The target is a DUF3168 domain-containing protein from Sphingobacterium.

Target sequence: MDVSEALRRAYFTALTPLVVDGVEIPVFDEFFNPNETIPKLNTWASTYVVIQDQQEIEGVQNFCNYRQNCSLTLRIVTKFPTNQSIGKKVAEKVSNIVQTKIKPTGKTHALINANGYSFQRVNKELSRTIFEEANGTTAISKVIIYNNIVNQ

Starting binder: SYERMVLNAIDTQLADYRDPEARRIRRRFRRRVRRAVRAGADNFELMQIHNQFFQAAERYVAEQEARRAAQ

Co-folded model of the target and the binder:
């Protein structure tokens, strides 16, 4: 299995089921890109998580093993009517739960070794908030980038 | 269950469209989910079927909007 797919699968397994205040939040892979015309994904006007991947390969640290430093991006999207003031709080709450599910403590992570790979050194590198408004709809994207050391 | 979540999303995503084509799309993807579960699919594979349903639904909606705009 390609390391990119194995890493996406590991994050998917760690995140699901994603339940926030009794609502199941769908988690998709990098090919998910819905238009705003698709109606509700859940009771929160369209909250979902997308797992995106950017792979970087470092040289072998020794002759016996391949070691890869892989970036993985989580994008937490919350779409709501622009006149609703609670959308930012929803985005923050979902983001905090997602981050806790991936990295419960500063020293631990929730990725389970699978598909011939072990996952190490899971660290949050970046967190950003992106706001977009169009046609009376606001979309808030919480973008979180994790660095992962992946050994085969 | 993740299966239940996917089936519910399929049932609701085109709920405002009642023509036979919308019904066929929903029926096709519900069947695909159930068949995959019987074949031992994991939740990651069910997520991929859900994504494929969204792509089909978006194409259908775009076609309906294009027809309306051309009238």

All structures and effects of substitutions described here are computed predictions, not measurements.

Problem: Is Q55I, in the binder's third helix, worth making?

Solution: Probably, yes. A gain in binding is predicted. Q55 has no lasting partner, whereas I55 rests against target F32, likely giving that ring a suitably nonpolar neighbour. This mutant becomes the incumbent, the best design so far and the basis for the next comparison.

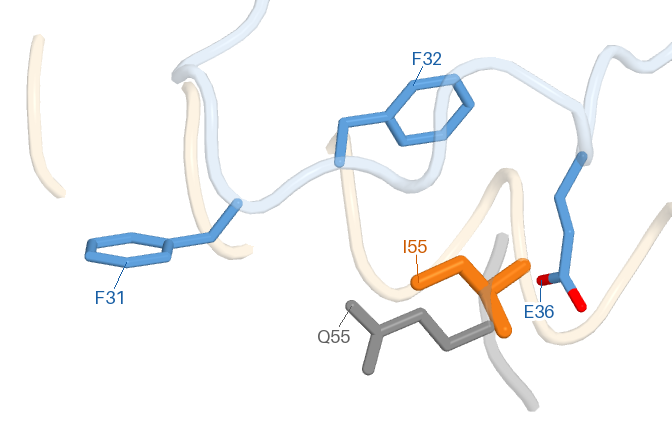
Q55I, with the old side chain gray, the new one orange, and target F31, F32 and E36 blue. Only one of the repeated predictions is pictured each time, with dashes for its possible hydrogen bonds; the description keeps to bonds found in a majority of the models.

Problem: Tighter or looser binding after N43Y?

Solution: Far looser, the prediction says. Binder N43, early in helix 3, sits against target F12. With tyrosine there, the binder cannot be placed reliably, perhaps because the ring lacks room. N43 stays.

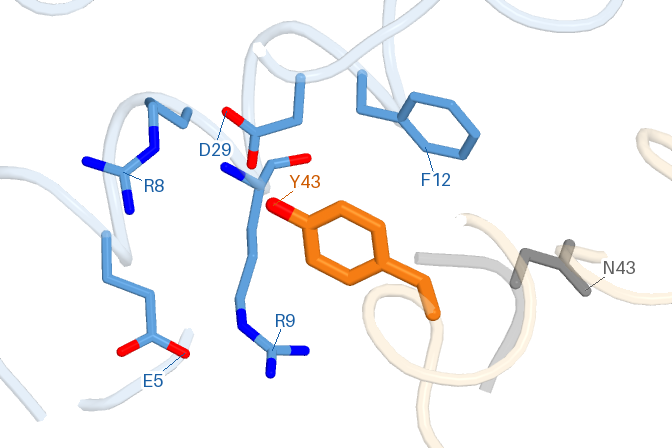
N43Y with target E5, R8, R9, F12 and D29.

Problem: Will N51F let the binder engage the target more strongly?

Solution: Yes, stronger binding is expected. Midway along helix 3, the incumbent's N51 meets target F28, while F51 also reaches E30 and F32. An aromatic ring plausibly suits the two target phenylalanines better than an amide does. Binder F54 also picks up target P39, and binder E58 picks up target F32. N51F is kept.

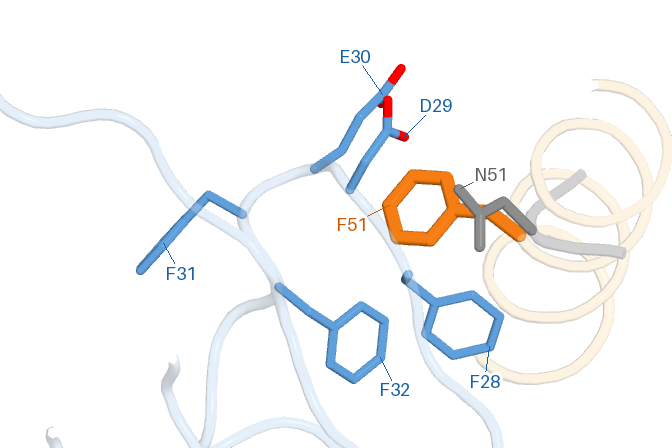
N51F with target F28, D29, E30, F31 and F32.

Problem: Is D42L an upgrade?

Solution: No, it is a large predicted downgrade. D42, in the binder loop before helix 3, forms a salt bridge with target R9. Leucine cannot pair with that positive charge, which may be why no convincing complex emerges. D42 stays.

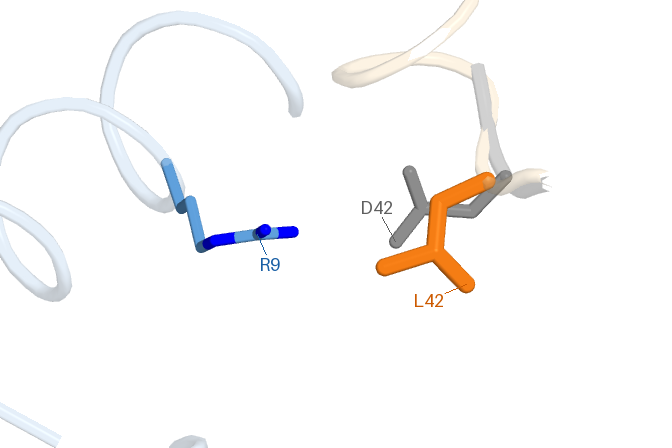
D42L laid onto the incumbent's pose, with target R9.

Problem: Does M47S favour binding or disfavour it?

Solution: It is predicted to disfavour it. From helix 3, M47 spans target F12, F28 and D29, but the short serine reaches only F12. Binder E58 also loses target F32, and a new hydrogen bond from binder Q48 to target D29 apparently fails to compensate. The incumbent stands.

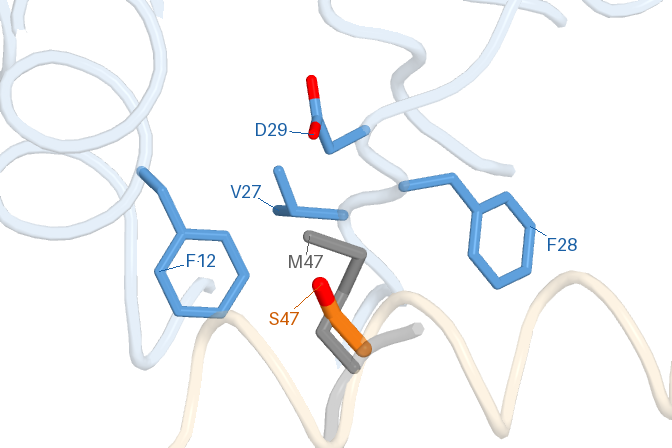
M47S with target F12, V27, F28 and D29.

Problem: In which direction, if any, does binding move with E58S?

Solution: Upward: modelled binding improves. E58, farther along helix 3, lies against target F32 and T37. Serine touches F32 and I38 and hydrogen bonds to the T37 backbone, so a small polar group may fit this target loop better than a long acidic one. Binder H50 gains target P26, while binder F44 loses target R8. E58S is carried forward.

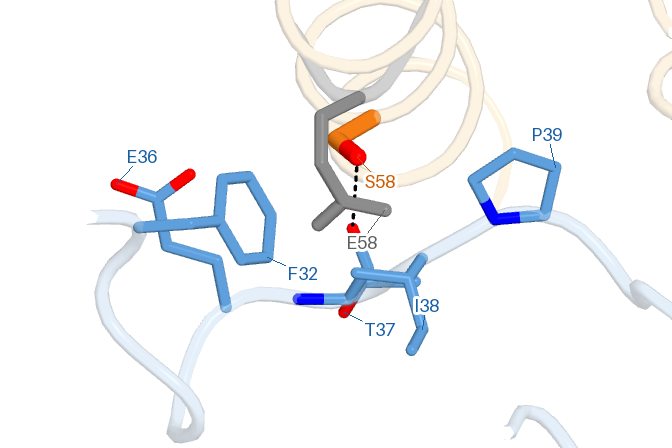
E58S with target F32, E36, T37, I38 and P39.

Problem: With S58 now in the binder, is M47S worth making?

Solution: Probably not; binding is predicted to fall sharply. Serine again keeps target F12 but gives up F28 and D29. Although binder F44 regains target R8, binder F54 and I55 both lose target F32, and binder Q13 loses target P39. Methionine seems to help seat the wider interface, and it stays.

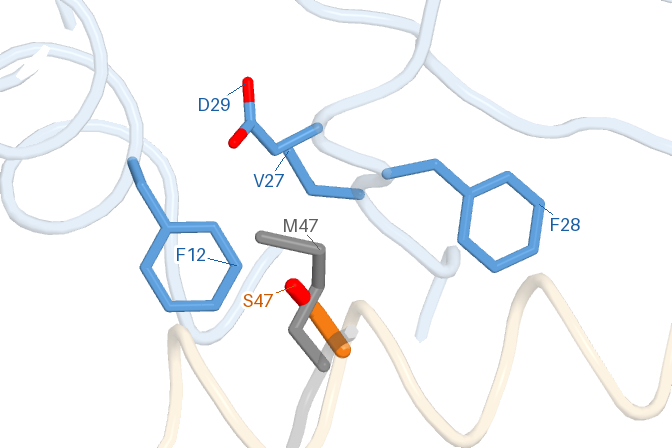
M47S in the S58 binder, with target F12, V27, F28 and D29.

Problem: Does F54W make binding tighter or looser?

Solution: Neither, really, by prediction. On helix 3, F54 nestles among target F28, F32, I38, P39, L41 and Y48. Tryptophan loses F28, L41 and Y48 but hydrogen bonds to the target's T37 backbone. Contacts elsewhere shift both ways, and the trades may cancel. F54 stays.

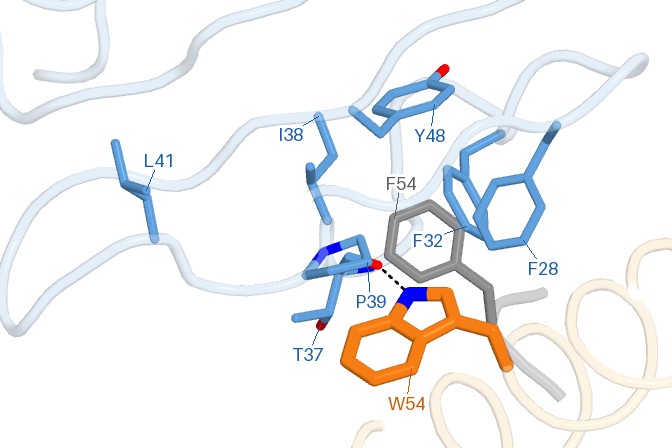
F54W with target F28, F32, T37, I38, P39, L41 and Y48.

Problem: Will A57F give the binder a stronger hold?

Solution: No, the expected hold is about as strong. A57 on helix 3 touches target P39, while the larger ring finds no consistent partner. Binder F51 gains target F31, but binder F54 loses target I38 and Y48, among other shifts. The substitution is set aside.

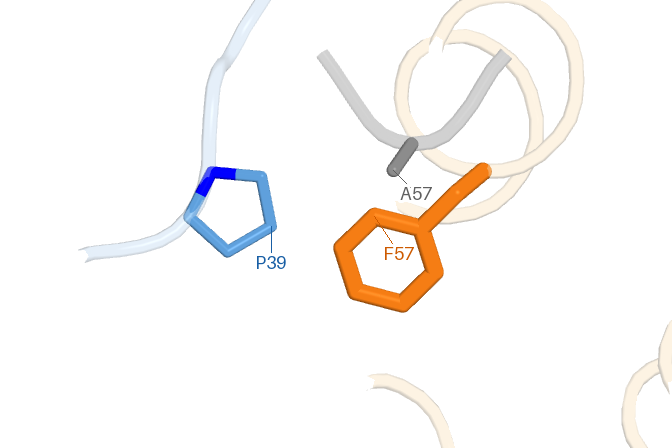
A57F with target P39.

Problem: Does N43I count as an upgrade?

Solution: No, a severe downgrade is predicted. Asparagine's contact with target F12 gives way to a complex too uncertain to interpret. Isoleucine is much smaller than tyrosine, so ring bulk cannot explain both results; asparagine's polarity or shape may matter. N43 is retained.

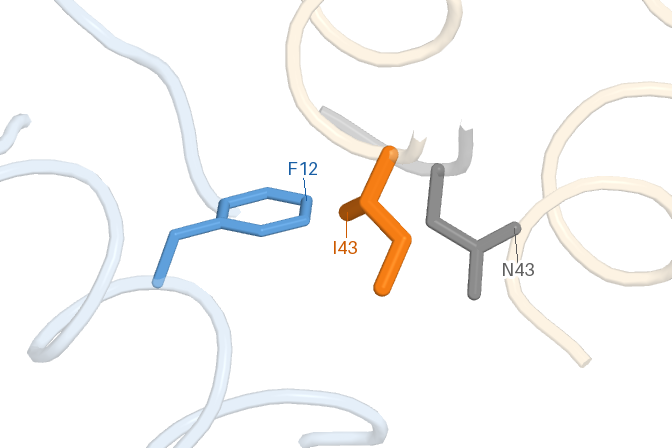
N43I with target F12.

Problem: Is binding favoured or disfavoured by A57L?

Solution: Neither, it seems from the prediction. Like phenylalanine, leucine gives up alanine's contact with target P39 and settles on nothing else, while other contacts come and go. Extra hydrophobic bulk appears to go unused here, and A57 remains.

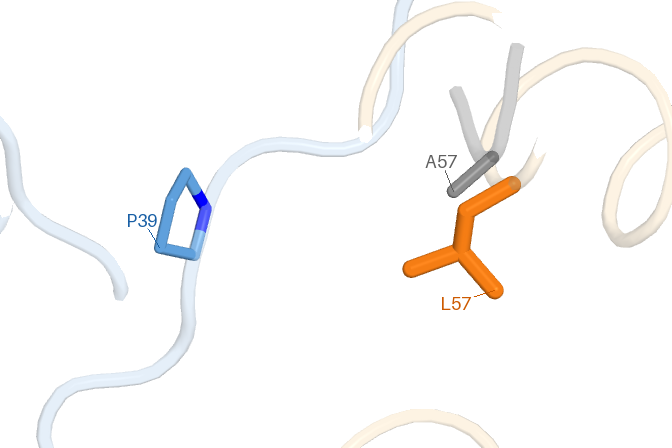
A57L with target P39.

Problem: Which way, if any, does binding shift in the N43W mutant?

Solution: Downward: computed binding deteriorates greatly. Tryptophan might seem a natural partner for target F12, which N43 touches, yet no dependable binding arrangement results. All three replacements are larger and more hydrophobic than asparagine, suggesting a need for something compact and polar. The incumbent is unchanged.

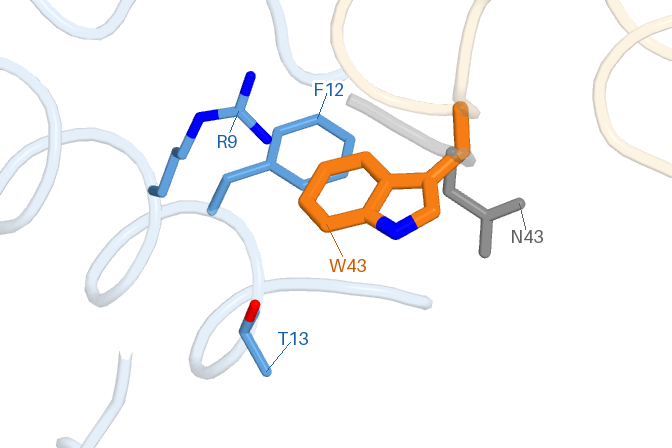
N43W with target R9, F12 and T13.

Problem: Is F44R worth adopting?

Solution: Probably not; a steep fall in binding is predicted. Near the start of helix 3, F44 lies against target R9, F12 and D29. The mutant has no trustworthy placement to inspect, but arginine removes the ring and may be repelled by target R8 and R9. F44 stays.

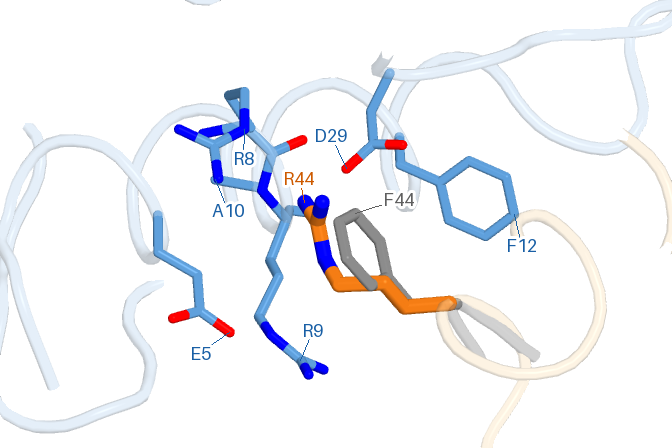
F44R laid onto the incumbent's pose, with target E5, R8, R9, A10, F12 and D29.

Problem: Tighter or looser with F54L?

Solution: Neither; predicted binding is about the same. Leucine keeps target F28, F32, P39 and L41 but loses I38 and Y48. Elsewhere some packing disappears, while binder E45 forms a salt bridge with target R9 and binder Q48 hydrogen bonds to target D29. This pocket seems to accept hydrophobic side chains of several sizes. The incumbent keeps F54.

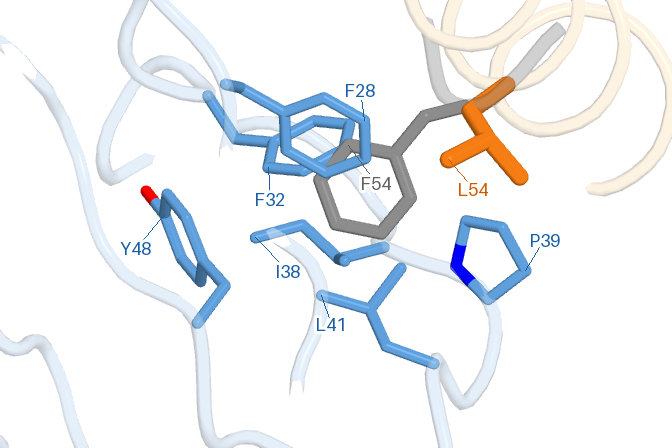
F54L with target F28, F32, I38, P39, L41 and Y48.

Problem: Will the M47Q mutant engage the target more strongly?

Solution: No, less strongly, as modelled. Glutamine preserves the contacts with target F12, F28 and D29 and adds a hydrogen bond to the D29 backbone, though binder S58 loses target I38. These contacts hardly explain the decline; burying a polar amide beside aromatic rings may be costly. M47 stays.

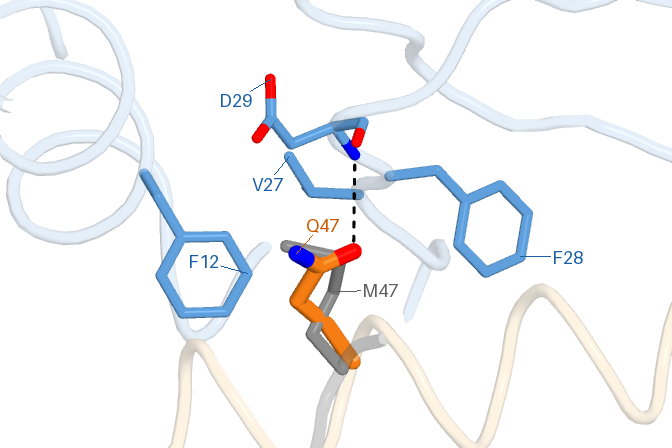
M47Q with target F12, V27, F28 and D29.

Problem: Is M5S, in the binder's first helix, an upgrade?

Solution: Yes, a predicted upgrade. Methionine merely leans on target E24, whereas serine hydrogen bonds to it. A hydroxyl is probably the better match for this acidic loop residue. The mutant becomes the incumbent.

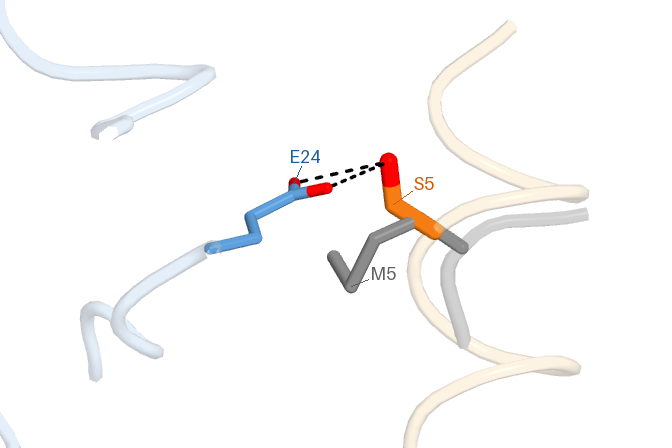
M5S with target E24.

Problem: Does A57Q favour or disfavour binding?

Solution: It disfavours predicted binding. A57 now only grazes target P39, and glutamine makes fuller contact with it. Binder H50, however, loses target P26. That contact also vanishes in the neutral A57F and A57L mutants, so the cause is unclear. A57 is kept.

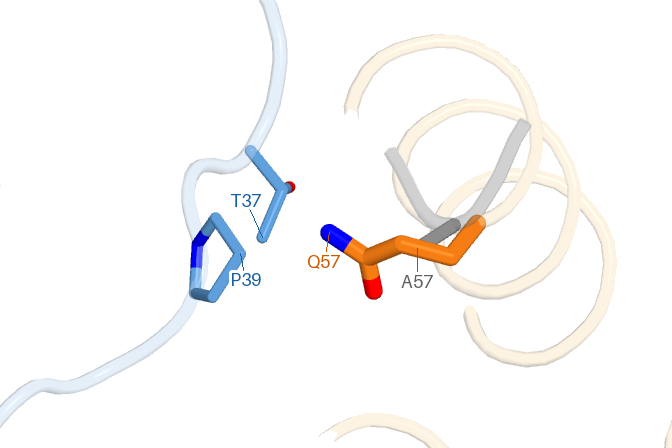
A57Q with target T37 and P39.

Problem: For H50I, what is the direction of any change in binding?

Solution: Downward: binding is expected to weaken. H50, in the middle of helix 3, covers target P26 and F28, while isoleucine only brushes F28. Binder S58 gains target T37, but binder Y2 loses target T16 and binder F54 loses target I38 and Y48. The flat ring may fit this surface better than a branched chain. H50 stays.

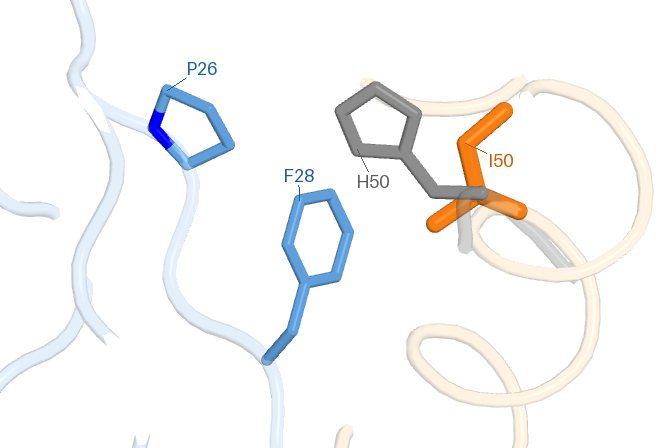
H50I with target P26 and F28.

The best design overall carries M5S, N51F, Q55I and E58S, and is predicted to bind far better than the starting binder, with a confidently modelled interface.

Final binder: SYERSVLNAIDTQLADYRDPEARRIRRRFRRRVRRAVRAGADNFELMQIHFQFFIAASRYVAEQEARRAAQ

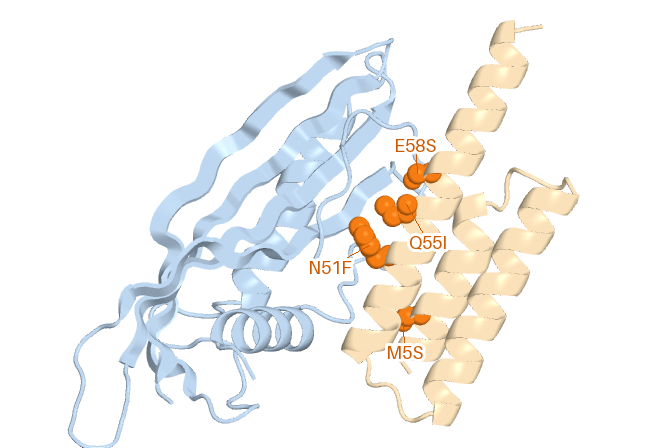
The final complex, with the target pale blue, the binder pale orange and side chains that differ from the start as orange spheres.

The predictions favour a binder whose third helix lays a largely hydrophobic face across target F12, F28 and F32. That face uses rings at binder F44, H50 and F51, a long nonpolar chain at M47 and a branched one at I55. Position 54 accepts phenylalanine, leucine or tryptophan about equally. Around this face, the favoured binder residues are polar: an acidic D42 for target R9, asparagine at 43, serine at 5 for target E24, and serine at 58 beside the target loop bearing F32.

The same predictions argue against hydrophobic replacements at binder positions 42 and 43, arginine at 44, polar residues at 47 and isoleucine at 50. At 57 alanine is enough, since larger hydrophobic residues add nothing and glutamine does worse.